# Nanobody substitutions against a PIN-like domain-containing protein

The target is a PIN-like domain-containing protein from Gammaproteobacteria.

Target sequence: MEKETWCFIDFENLPSALEYAIGNNYARILVFLGSQQKINIDLTKLTKVEVIQIEGVGKNNLDFHLIYYLGKCQINAGNHVDFAVFSKDTGWDRLIKFIQKEGRTCQRITRTTGSLKKAVPKAKLVPKANLVPNANLPIDVQAILEKLNNMNKAQRPKRVDRLTNHLQSIIRSLETTKTANQIVDIFKQQGLISVDGDSKVTYTI

Starting nanobody, numbered sequentially rather than by an antibody scheme: QLQLVESGGGLVQAGGSMRLSCAASRNIRDYSMGWHRQAPGKQRELVAKILLWFPHAADSVKGRFTISRDNTKNTVYLQMNSLKVEDTAVYYCAALSIFDGDPYWGQGTQVTVSS

Co-folded model of the target and the binder:
């Protein structure tokens, strides 16, 4: 088996790593994005690139999910595969040493300067517009929104009184002190829904 | 061993719509799923892919083709609208395992768009 390298990119931490990796001889490129980010690049023309967008927010949330994926790749990748982790965070170094003890070549890369073998598309960090804007929502409201987003789109309540009744059902299953009317008001304030003069609900989610 | 079976192809008039389905023999949650096509005399090209809940479509079909997945049915779909004669091709479902990088291919389904 010919040796190949897979790279794991913490895009929030080291965004220049994507352009660098595309221009170099990596067999697979796994890019990890937070929920509020978007890459403006045509992935159908960069088949070695996979974008793994991680839901949720929180300190180190991306790192914890990246570690989960790295661990599953460690178990499943062939012995001919080497790993490269693109991050400026030295907190990776102890985990990388552990992976090396398991017999997998693995290194952390922080430098993304050097010779590029060909011109590459420039990746840009783009805010994710009109998707779930959950960074500033209370945790209980995020949980309610998640349950609503899991509904079949055709089954979503189309009128405000139906939405309110549905939210009351969701609230009974969750720990929250908010009323269904308060949740509707938060959704309107955050631009997640709009209600017209005929009580018709339009969802932006 | 993941097996993929395409269905839904056939003959359609230009401007029409068609939905392709790809049934997987087991759970597809951990796979990057895609639709490729190969027209006569051309190289196979990726036209749409989806990993987790993030779809992507090639510029040539953006706004007309939509890839989606139903993990409870282990099925991936390609909704094709506003079809053009140049969309005529054999369409292949593909899966790429996130964790071991192994590719899997279906046998293909013919789509023919008549003027």

Nothing here is measured: every structure and every effect on binding is predicted.

## CDR1 and CDR2 near the target's strand

The first design carries S32K, and in comparison to the starting nanobody it shows a large predicted loss of affinity. S32, in CDR1, hydrogen bonds to E50 on a strand of the target. A lysine near a glutamate looks attractive on paper, but this variant cannot be placed reliably on the target. The binder's K49 already pairs with that glutamate, so a second long, positive side chain may crowd a spot that suits a small hydroxyl. The starting nanobody remains the parent, the best design so far and the base for the next.

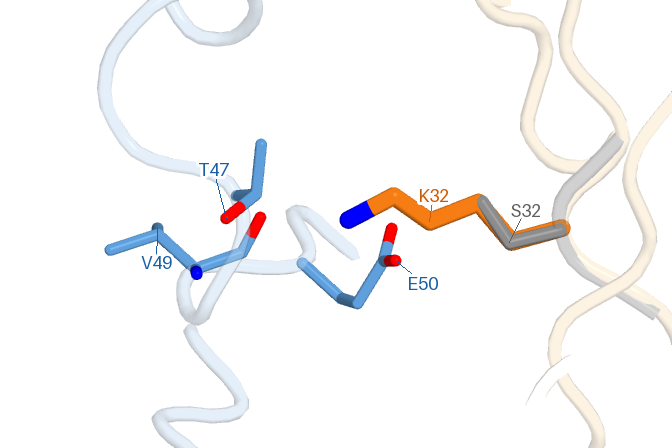
S32K, with the variant laid onto the parent's pose, the old side chain in gray, the new one in orange, and target residues T47, V49 and E50 in blue. These views use one predicted model apiece and draw its polar contacts as dashes; the text follows the consensus of the predictions, so the two can differ.

With L52Q installed in CDR2, the nanobody is expected to be a superior binder. The leucine only grazes the target's I52, Q53 and Y69. In a shifted pose, the glutamine rests against target I52 and hydrogen bonds to the backbone of target Q53. An amide can satisfy a backbone polar group as a hydrocarbon cannot, which plausibly contributes to the gain. L52Q is carried forward.

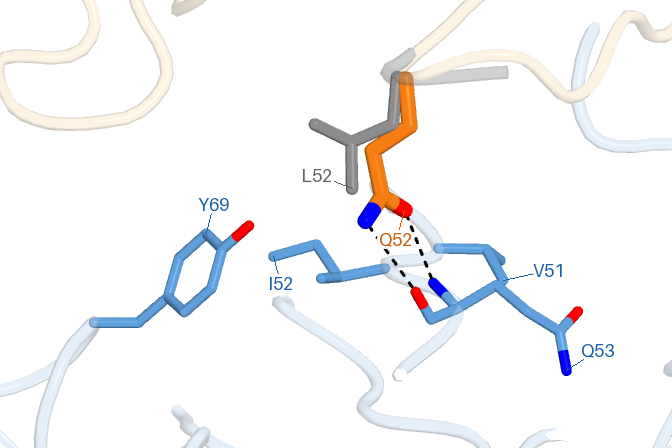
L52Q beside target V51, I52, Q53 and Y69, with the old binder laid onto the new pose.

From what the model says, D30I likely diminishes binding. D30, in CDR1, forms a salt bridge with K72 on a target helix. Isoleucine cannot replace that charge pairing and finds no lasting contact of its own as the pose moves. The design seems to give up an interaction for nothing in return, and D30 stays.

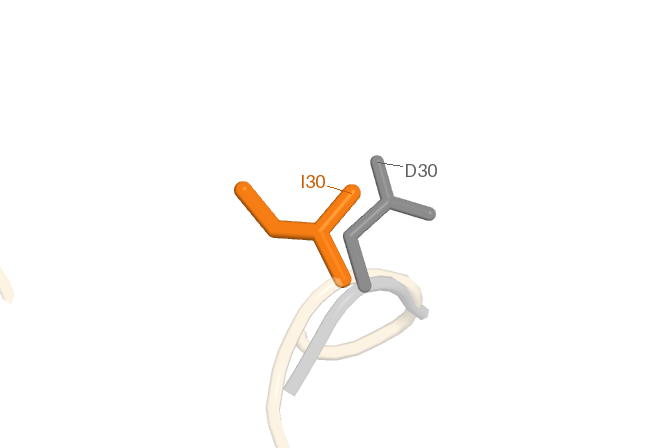
D30I, with the old binder laid onto the new pose and no target residue near enough to draw.

The calculations indicate that Q52F strongly disfavors complex formation. The phenylalanine lies against target Y69, but the glutamine's packing on target I52 and its hydrogen bond to the target's Q53 backbone both disappear. Leucine and phenylalanine have now both fared worse than glutamine, suggesting that this position prefers a flexible polar group to hydrophobic bulk. The parent keeps Q52.

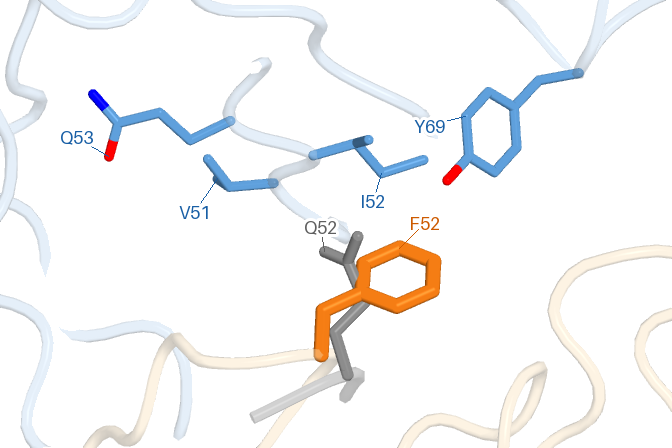
Q52F with target V51, I52, Q53 and Y69.

## Around the helix bearing Y69 and N76

The next substitution is F99L, and the predicted hold on the target is far looser. In the parent, this CDR3 phenylalanine nestles among the target's Y69, K72, C73 and N76, along one face of the helix. With leucine, no dependable arrangement of the complex emerges. Hydrophobicity alone appears insufficient, and the broad, flat ring is probably needed to span these helical turns. F99 is retained.

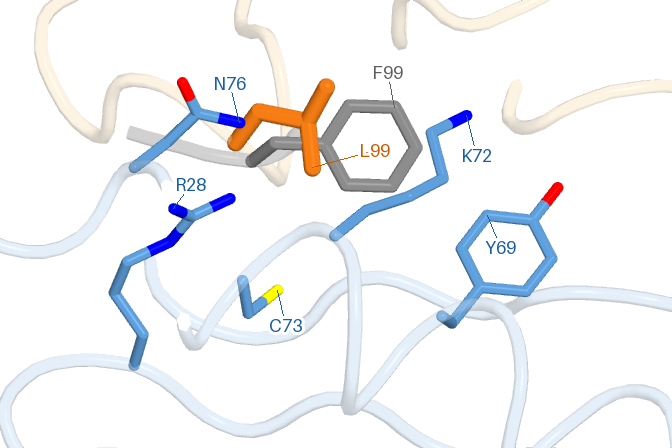
F99L with target R28, Y69, K72, C73 and N76.

Compared with the parent, the design carrying L51Y shows a gain in computed affinity. L51, in CDR2, makes only glancing contact with the target's E50, V51 and I52. Tyrosine packs against target I52 and Y69 and also hydrogen bonds to Y69, so one side chain engages both strand and helix. Its longer reach and terminal hydroxyl are the likely advantages.

The pose adjusts around it. Binder Q52 trades its contacts with target I52 and Q53 for a hydrogen bond to target Y69. In CDR3, I98 gains packing against target E50, while S97 loses its backbone hydrogen bond to target R28. A design can therefore improve overall while shedding individual bonds. L51Y joins L52Q in the parent.

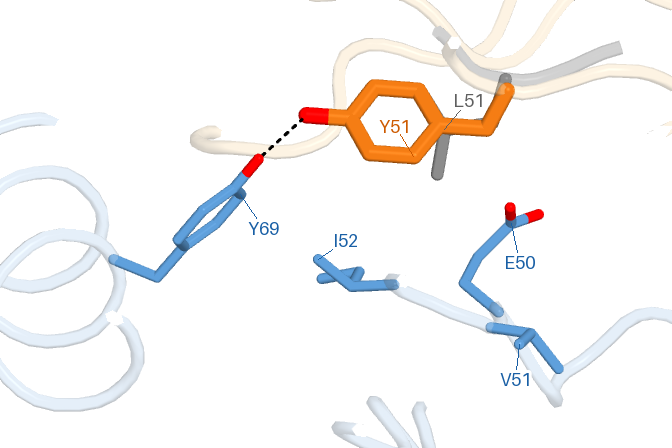
L51Y with target E50, V51, I52 and Y69.

With D100L in CDR3, the nanobody is predicted to be an inferior binder. Aspartate and leucine both lean on target N76, and the shifted pose even brings binder L96 against target E50, so the contacts do not explain the loss. One possibility is that a greasy side chain is a poor neighbor for the asparagine's polar amide. The substitution is dropped.

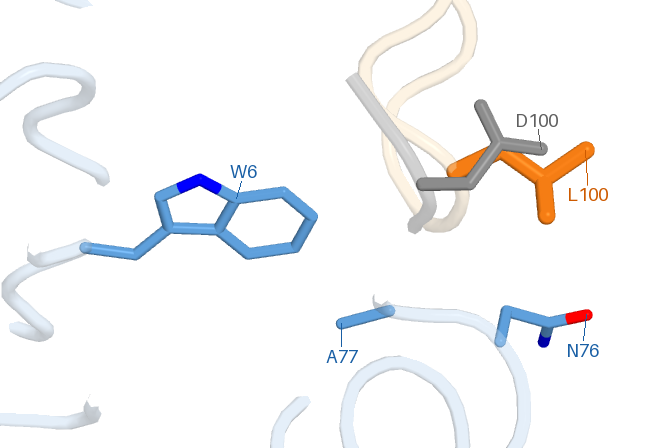
D100L with target W6, N76 and A77.

## The far end of CDR2 and the T44 loop

According to the model, A58R likely has little effect on binding. A58 sits against T44 in a target loop. Arginine keeps that contact and extends to target K45, while a shift in pose brings the framework residue L46 onto target T47. However, the arginine also puts a positive charge close to that of K45. The added packing and the repulsion may roughly cancel, and the parent keeps its alanine.

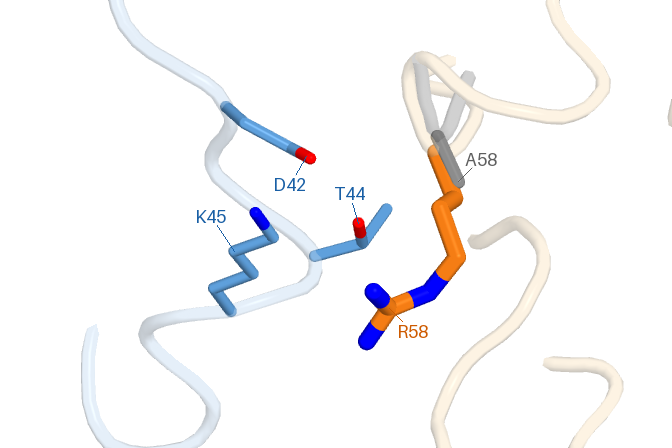
A58R with target D42, T44 and K45.

## CDR3 near R28 and N76

The calculations indicate that G101Y strongly disfavors formation of the complex. G101 just brushes the target's W6 and R28, whereas tyrosine presses against R28. The pose changes, with binder D100 forming a salt bridge to target R162, and binder D102 packing against target K158 and hydrogen bonding to its backbone.

These extra contacts do not account for the poorer result. Glycine may allow a loop conformation that larger residues resist, or it may simply leave room for the target's arginine. G101 stays.

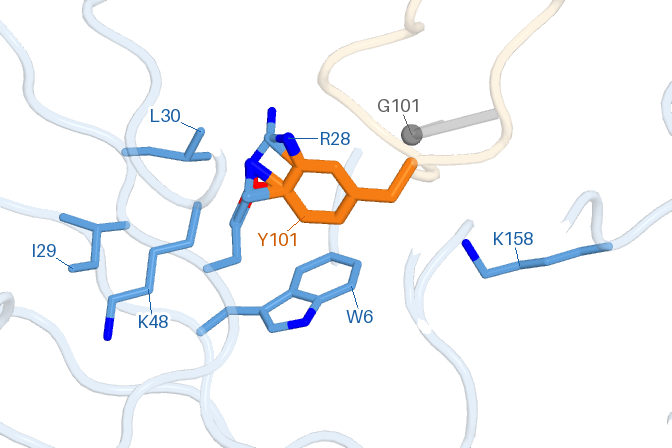
G101Y among target W6, R28, L30 and K158, with the old binder laid onto the new pose.

The next design combines I98P/G101R, and its modelled grip is much looser. In the parent, I98 hydrogen bonds through its backbone to target R28 and packs against target E50 and Y69, while G101 lies at the fringe of target W6 and R28. The variant yields no trustworthy pose. Proline restricts the backbone and removes its NH, and arginine would bring bulk and a like charge toward target R28. Either could be harmful, and this design cannot separate them. Neither is kept.

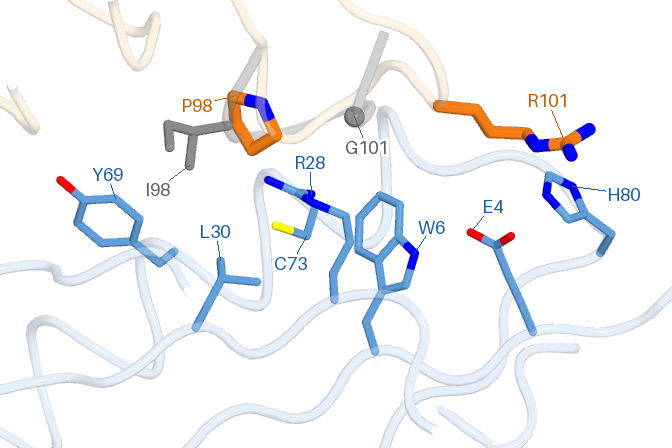
I98P/G101R laid onto the parent's pose, with target residues including W6, R28, L30, Y69 and C73.

Relative to the parent, the binder carrying F54L/D100S shows a predicted gain in affinity. Locally, little changes: position 54 in CDR2 skims target Q53 with either side chain, and serine rests on target N76 as aspartate did. The pose shifts, and binder Q52 leaves target Y69 to regain its hydrogen bond to the target's Q53 backbone. Binder Y51 stops packing on target Y69 but keeps its hydrogen bond to it, and the salt bridge from binder D30 to target K72 is lost.

This mixed exchange offers no clear reason for the gain, and neither substitution can be credited alone. It does suggest that the D30 salt bridge is dispensable in this pose. Both substitutions pass into the parent.

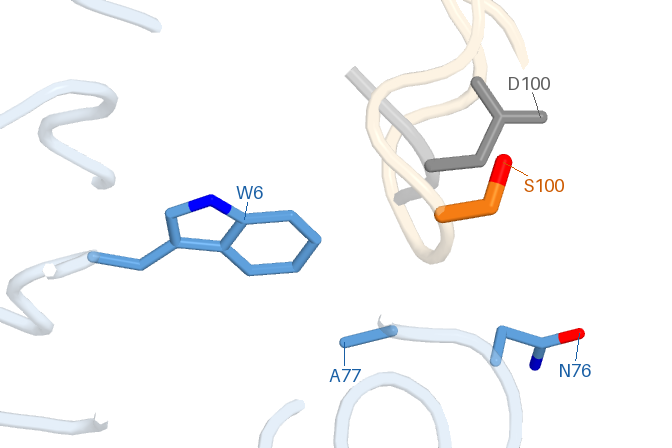
D100S with target W6, N76 and A77.

## CDR2 along the strand and loop

With Y51V installed, the design is expected to be a far inferior binder. The tyrosine's packing on target I52 and hydrogen bond to target Y69 give way to faint contact with target E50, V51 and I52. As the pose moves, binder Q52 bonds to target Y69, L96 replaces I98 against target E50, and binder W53 loses its packing on target Q53. Valine resembles the original leucine in hardly engaging this surface, which supports the idea that the position needs tyrosine's reach, its hydroxyl or both. Y51 is retained.

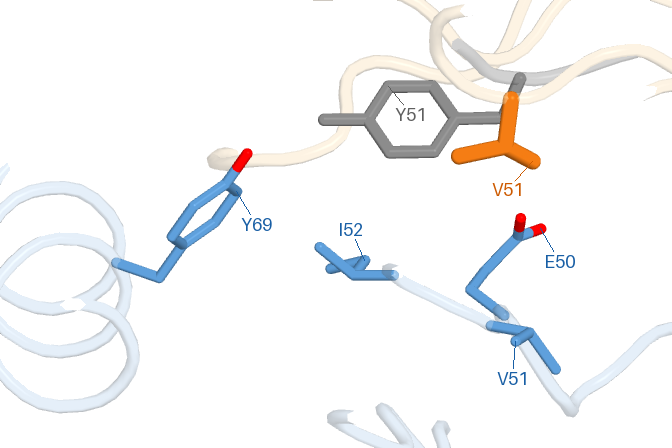
Y51V with target E50, V51, I52 and Y69.

From what the model says, A57H likely leaves binding about the same. Alanine and histidine alike lie at the margin of the target's D42 and T44. Although the pose shifts, the larger ring picks up no firm interaction, so this position probably contributes little to the interface. The parent is unchanged.

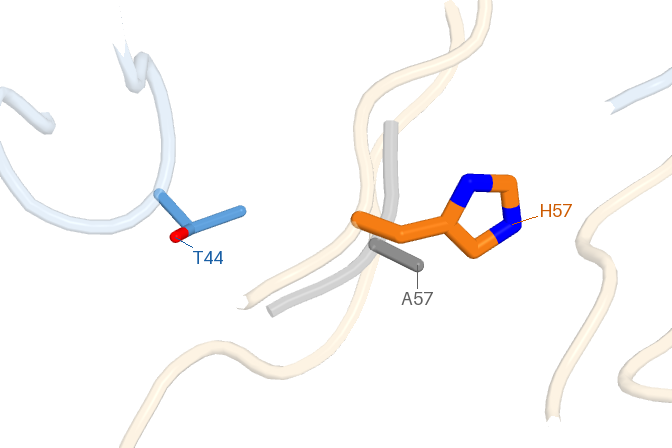
A57H with target T44.

In the calculations, Q52E is roughly neutral toward complex formation. Glutamate has nearly the shape of glutamine but lacks its amide donor. The hydrogen bond to the target's Q53 backbone disappears, leaving only a light touch on target Y69. Meanwhile binder Y51 regains packing on target Y69 and binder L54 settles against target V51, which may compensate. Taken with leucine and phenylalanine in earlier parents, this suggests that polarity and shape matter more at position 52 than one particular hydrogen bond. Q52 stays.

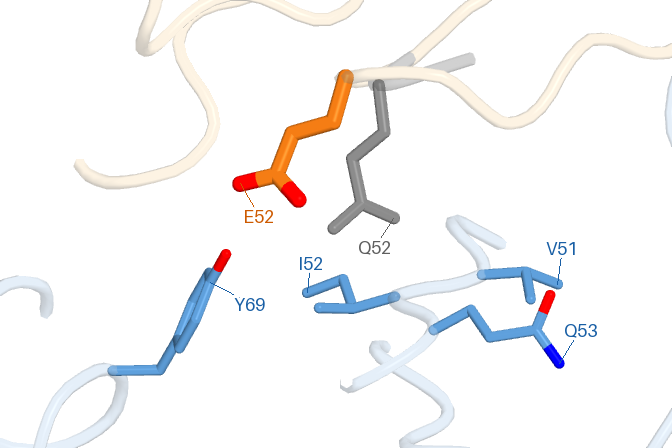
Q52E with target V51, I52, Q53 and Y69.

## CDR3 between helix and strands

The substitution S100M gives a looser predicted hold on the target. Methionine contacts target N76 just as serine does, but the pose shifts and the neighboring binder F99 loses its contact with target C73. The longer side chain may disturb the seating of that ring. Leucine also did worse than its own parent here, so sizeable hydrophobic residues seem ill suited to this position. The parent keeps S100.

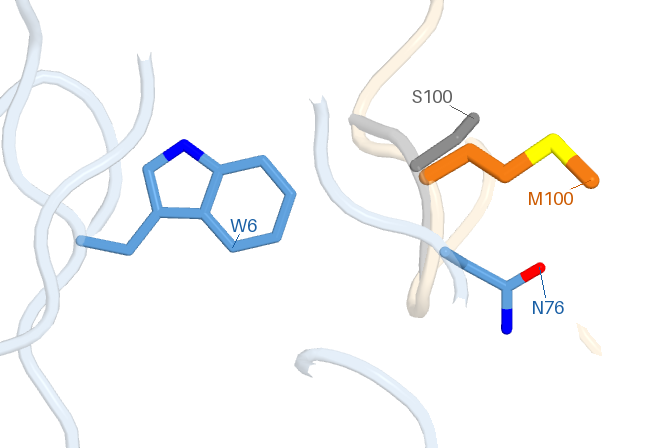
S100M beside target W6 and N76, with the old binder laid onto the new pose.

In comparison to the parent, the design carrying I98Q shows a large loss of computed affinity. The backbone hydrogen bond to target R28 survives, but side-chain packing against target E50 and Y69 does not. The effects spread beyond CDR3: binder S32 and K49 lose their hydrogen bond and salt bridge to target E50, and binder Q52 lets go of the target's Q53 backbone. Isoleucine appears to act as a hydrophobic wedge between strand and helix that keeps the surrounding polar contacts aligned. I98 stays.

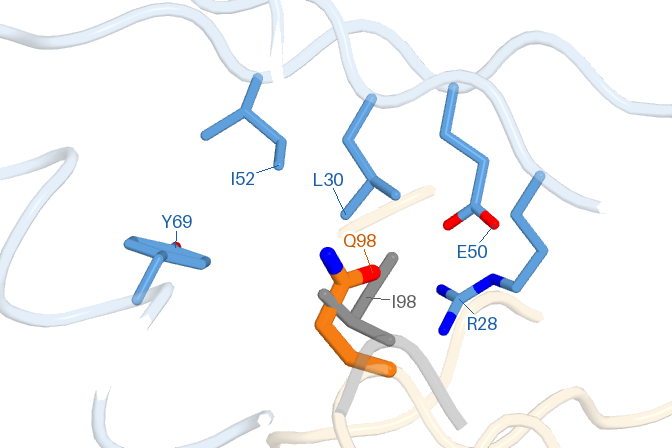
I98Q with target R28, L30, E50, I52 and Y69.

With I98Y/F99Y installed, the nanobody is predicted to be a much poorer binder. In a shifted pose, Y98 keeps the backbone bond to target R28 and the contact with target Y69, but lies against target I52 instead of E50. Y99 touches the same helix residues as the phenylalanine did. Such similar contacts leave the size of the loss unexplained. A ring may be too bulky at 98, or a hydroxyl costly to bury at 99, but neither substitution is tested alone. Both are discarded.

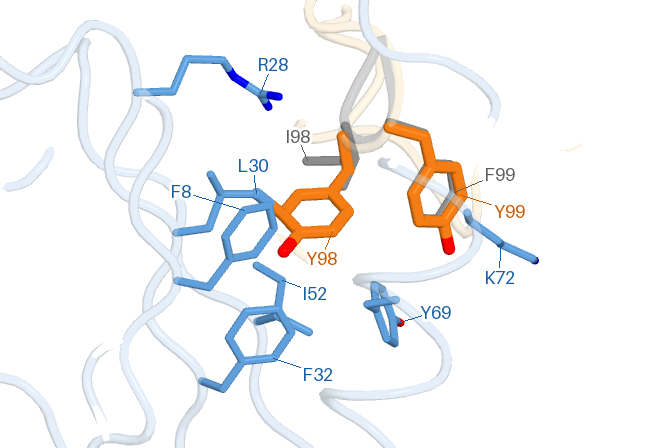
I98Y/F99Y with target residues including R28, L30, I52, Y69 and K72.

## The interface as a whole

The best design overall carries L51Y/L52Q/F54L/D100S. It is predicted to bind far better than the starting nanobody, and its interface is modelled with confidence.

Its sequence: QLQLVESGGGLVQAGGSMRLSCAASRNIRDYSMGWHRQAPGKQRELVAKIYQWLPHAADSVKGRFTISRDNTKNTVYLQMNSLKVEDTAVYYCAALSIFSGDPYWGQGTQVTVSS

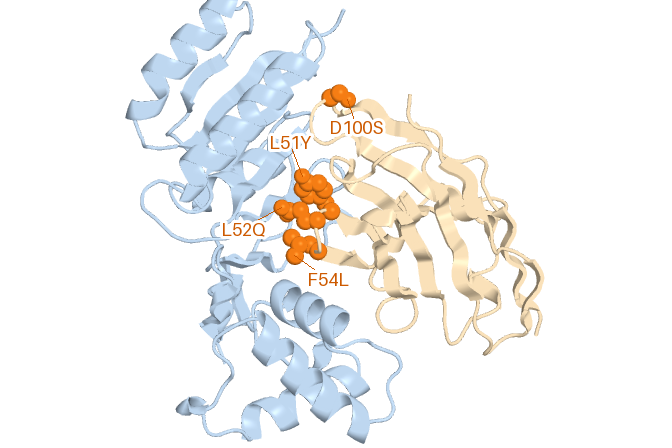
The whole complex, with the target in pale blue, the binder in pale orange and the side chains of L51Y/L52Q/F54L/D100S as orange spheres.

The predictions favor a binder that grips the target's helix and neighboring strands with closely fitted hydrophobic side chains. In CDR3, that means isoleucine at 98, between target E50 and Y69, and phenylalanine at 99, along the helix from Y69 to N76. A small polar residue suits position 100, and glycine suits 101. In CDR2, they favor tyrosine at 51 to link target I52 and Y69, with glutamine or glutamate at 52.

Around this core, the modelled interface holds target E50 with a small hydrogen-bonding serine at binder position 32 and a lysine at 49. Binder W53 covers target Q53 and E55, while binder L46, H56 and A58 meet the target loop at L43 and T44. Positions 57 and 58 accept the larger residues tried, without predicted benefit.

The predictions argue against lysine at 32, isoleucine in place of D30, aliphatic residues at 51, sizeable hydrophobic residues at 52 or 100, and bulk at 101. They also favor leaving I98 and F99 alone, since every design that alters either is predicted to bind far worse than its parent.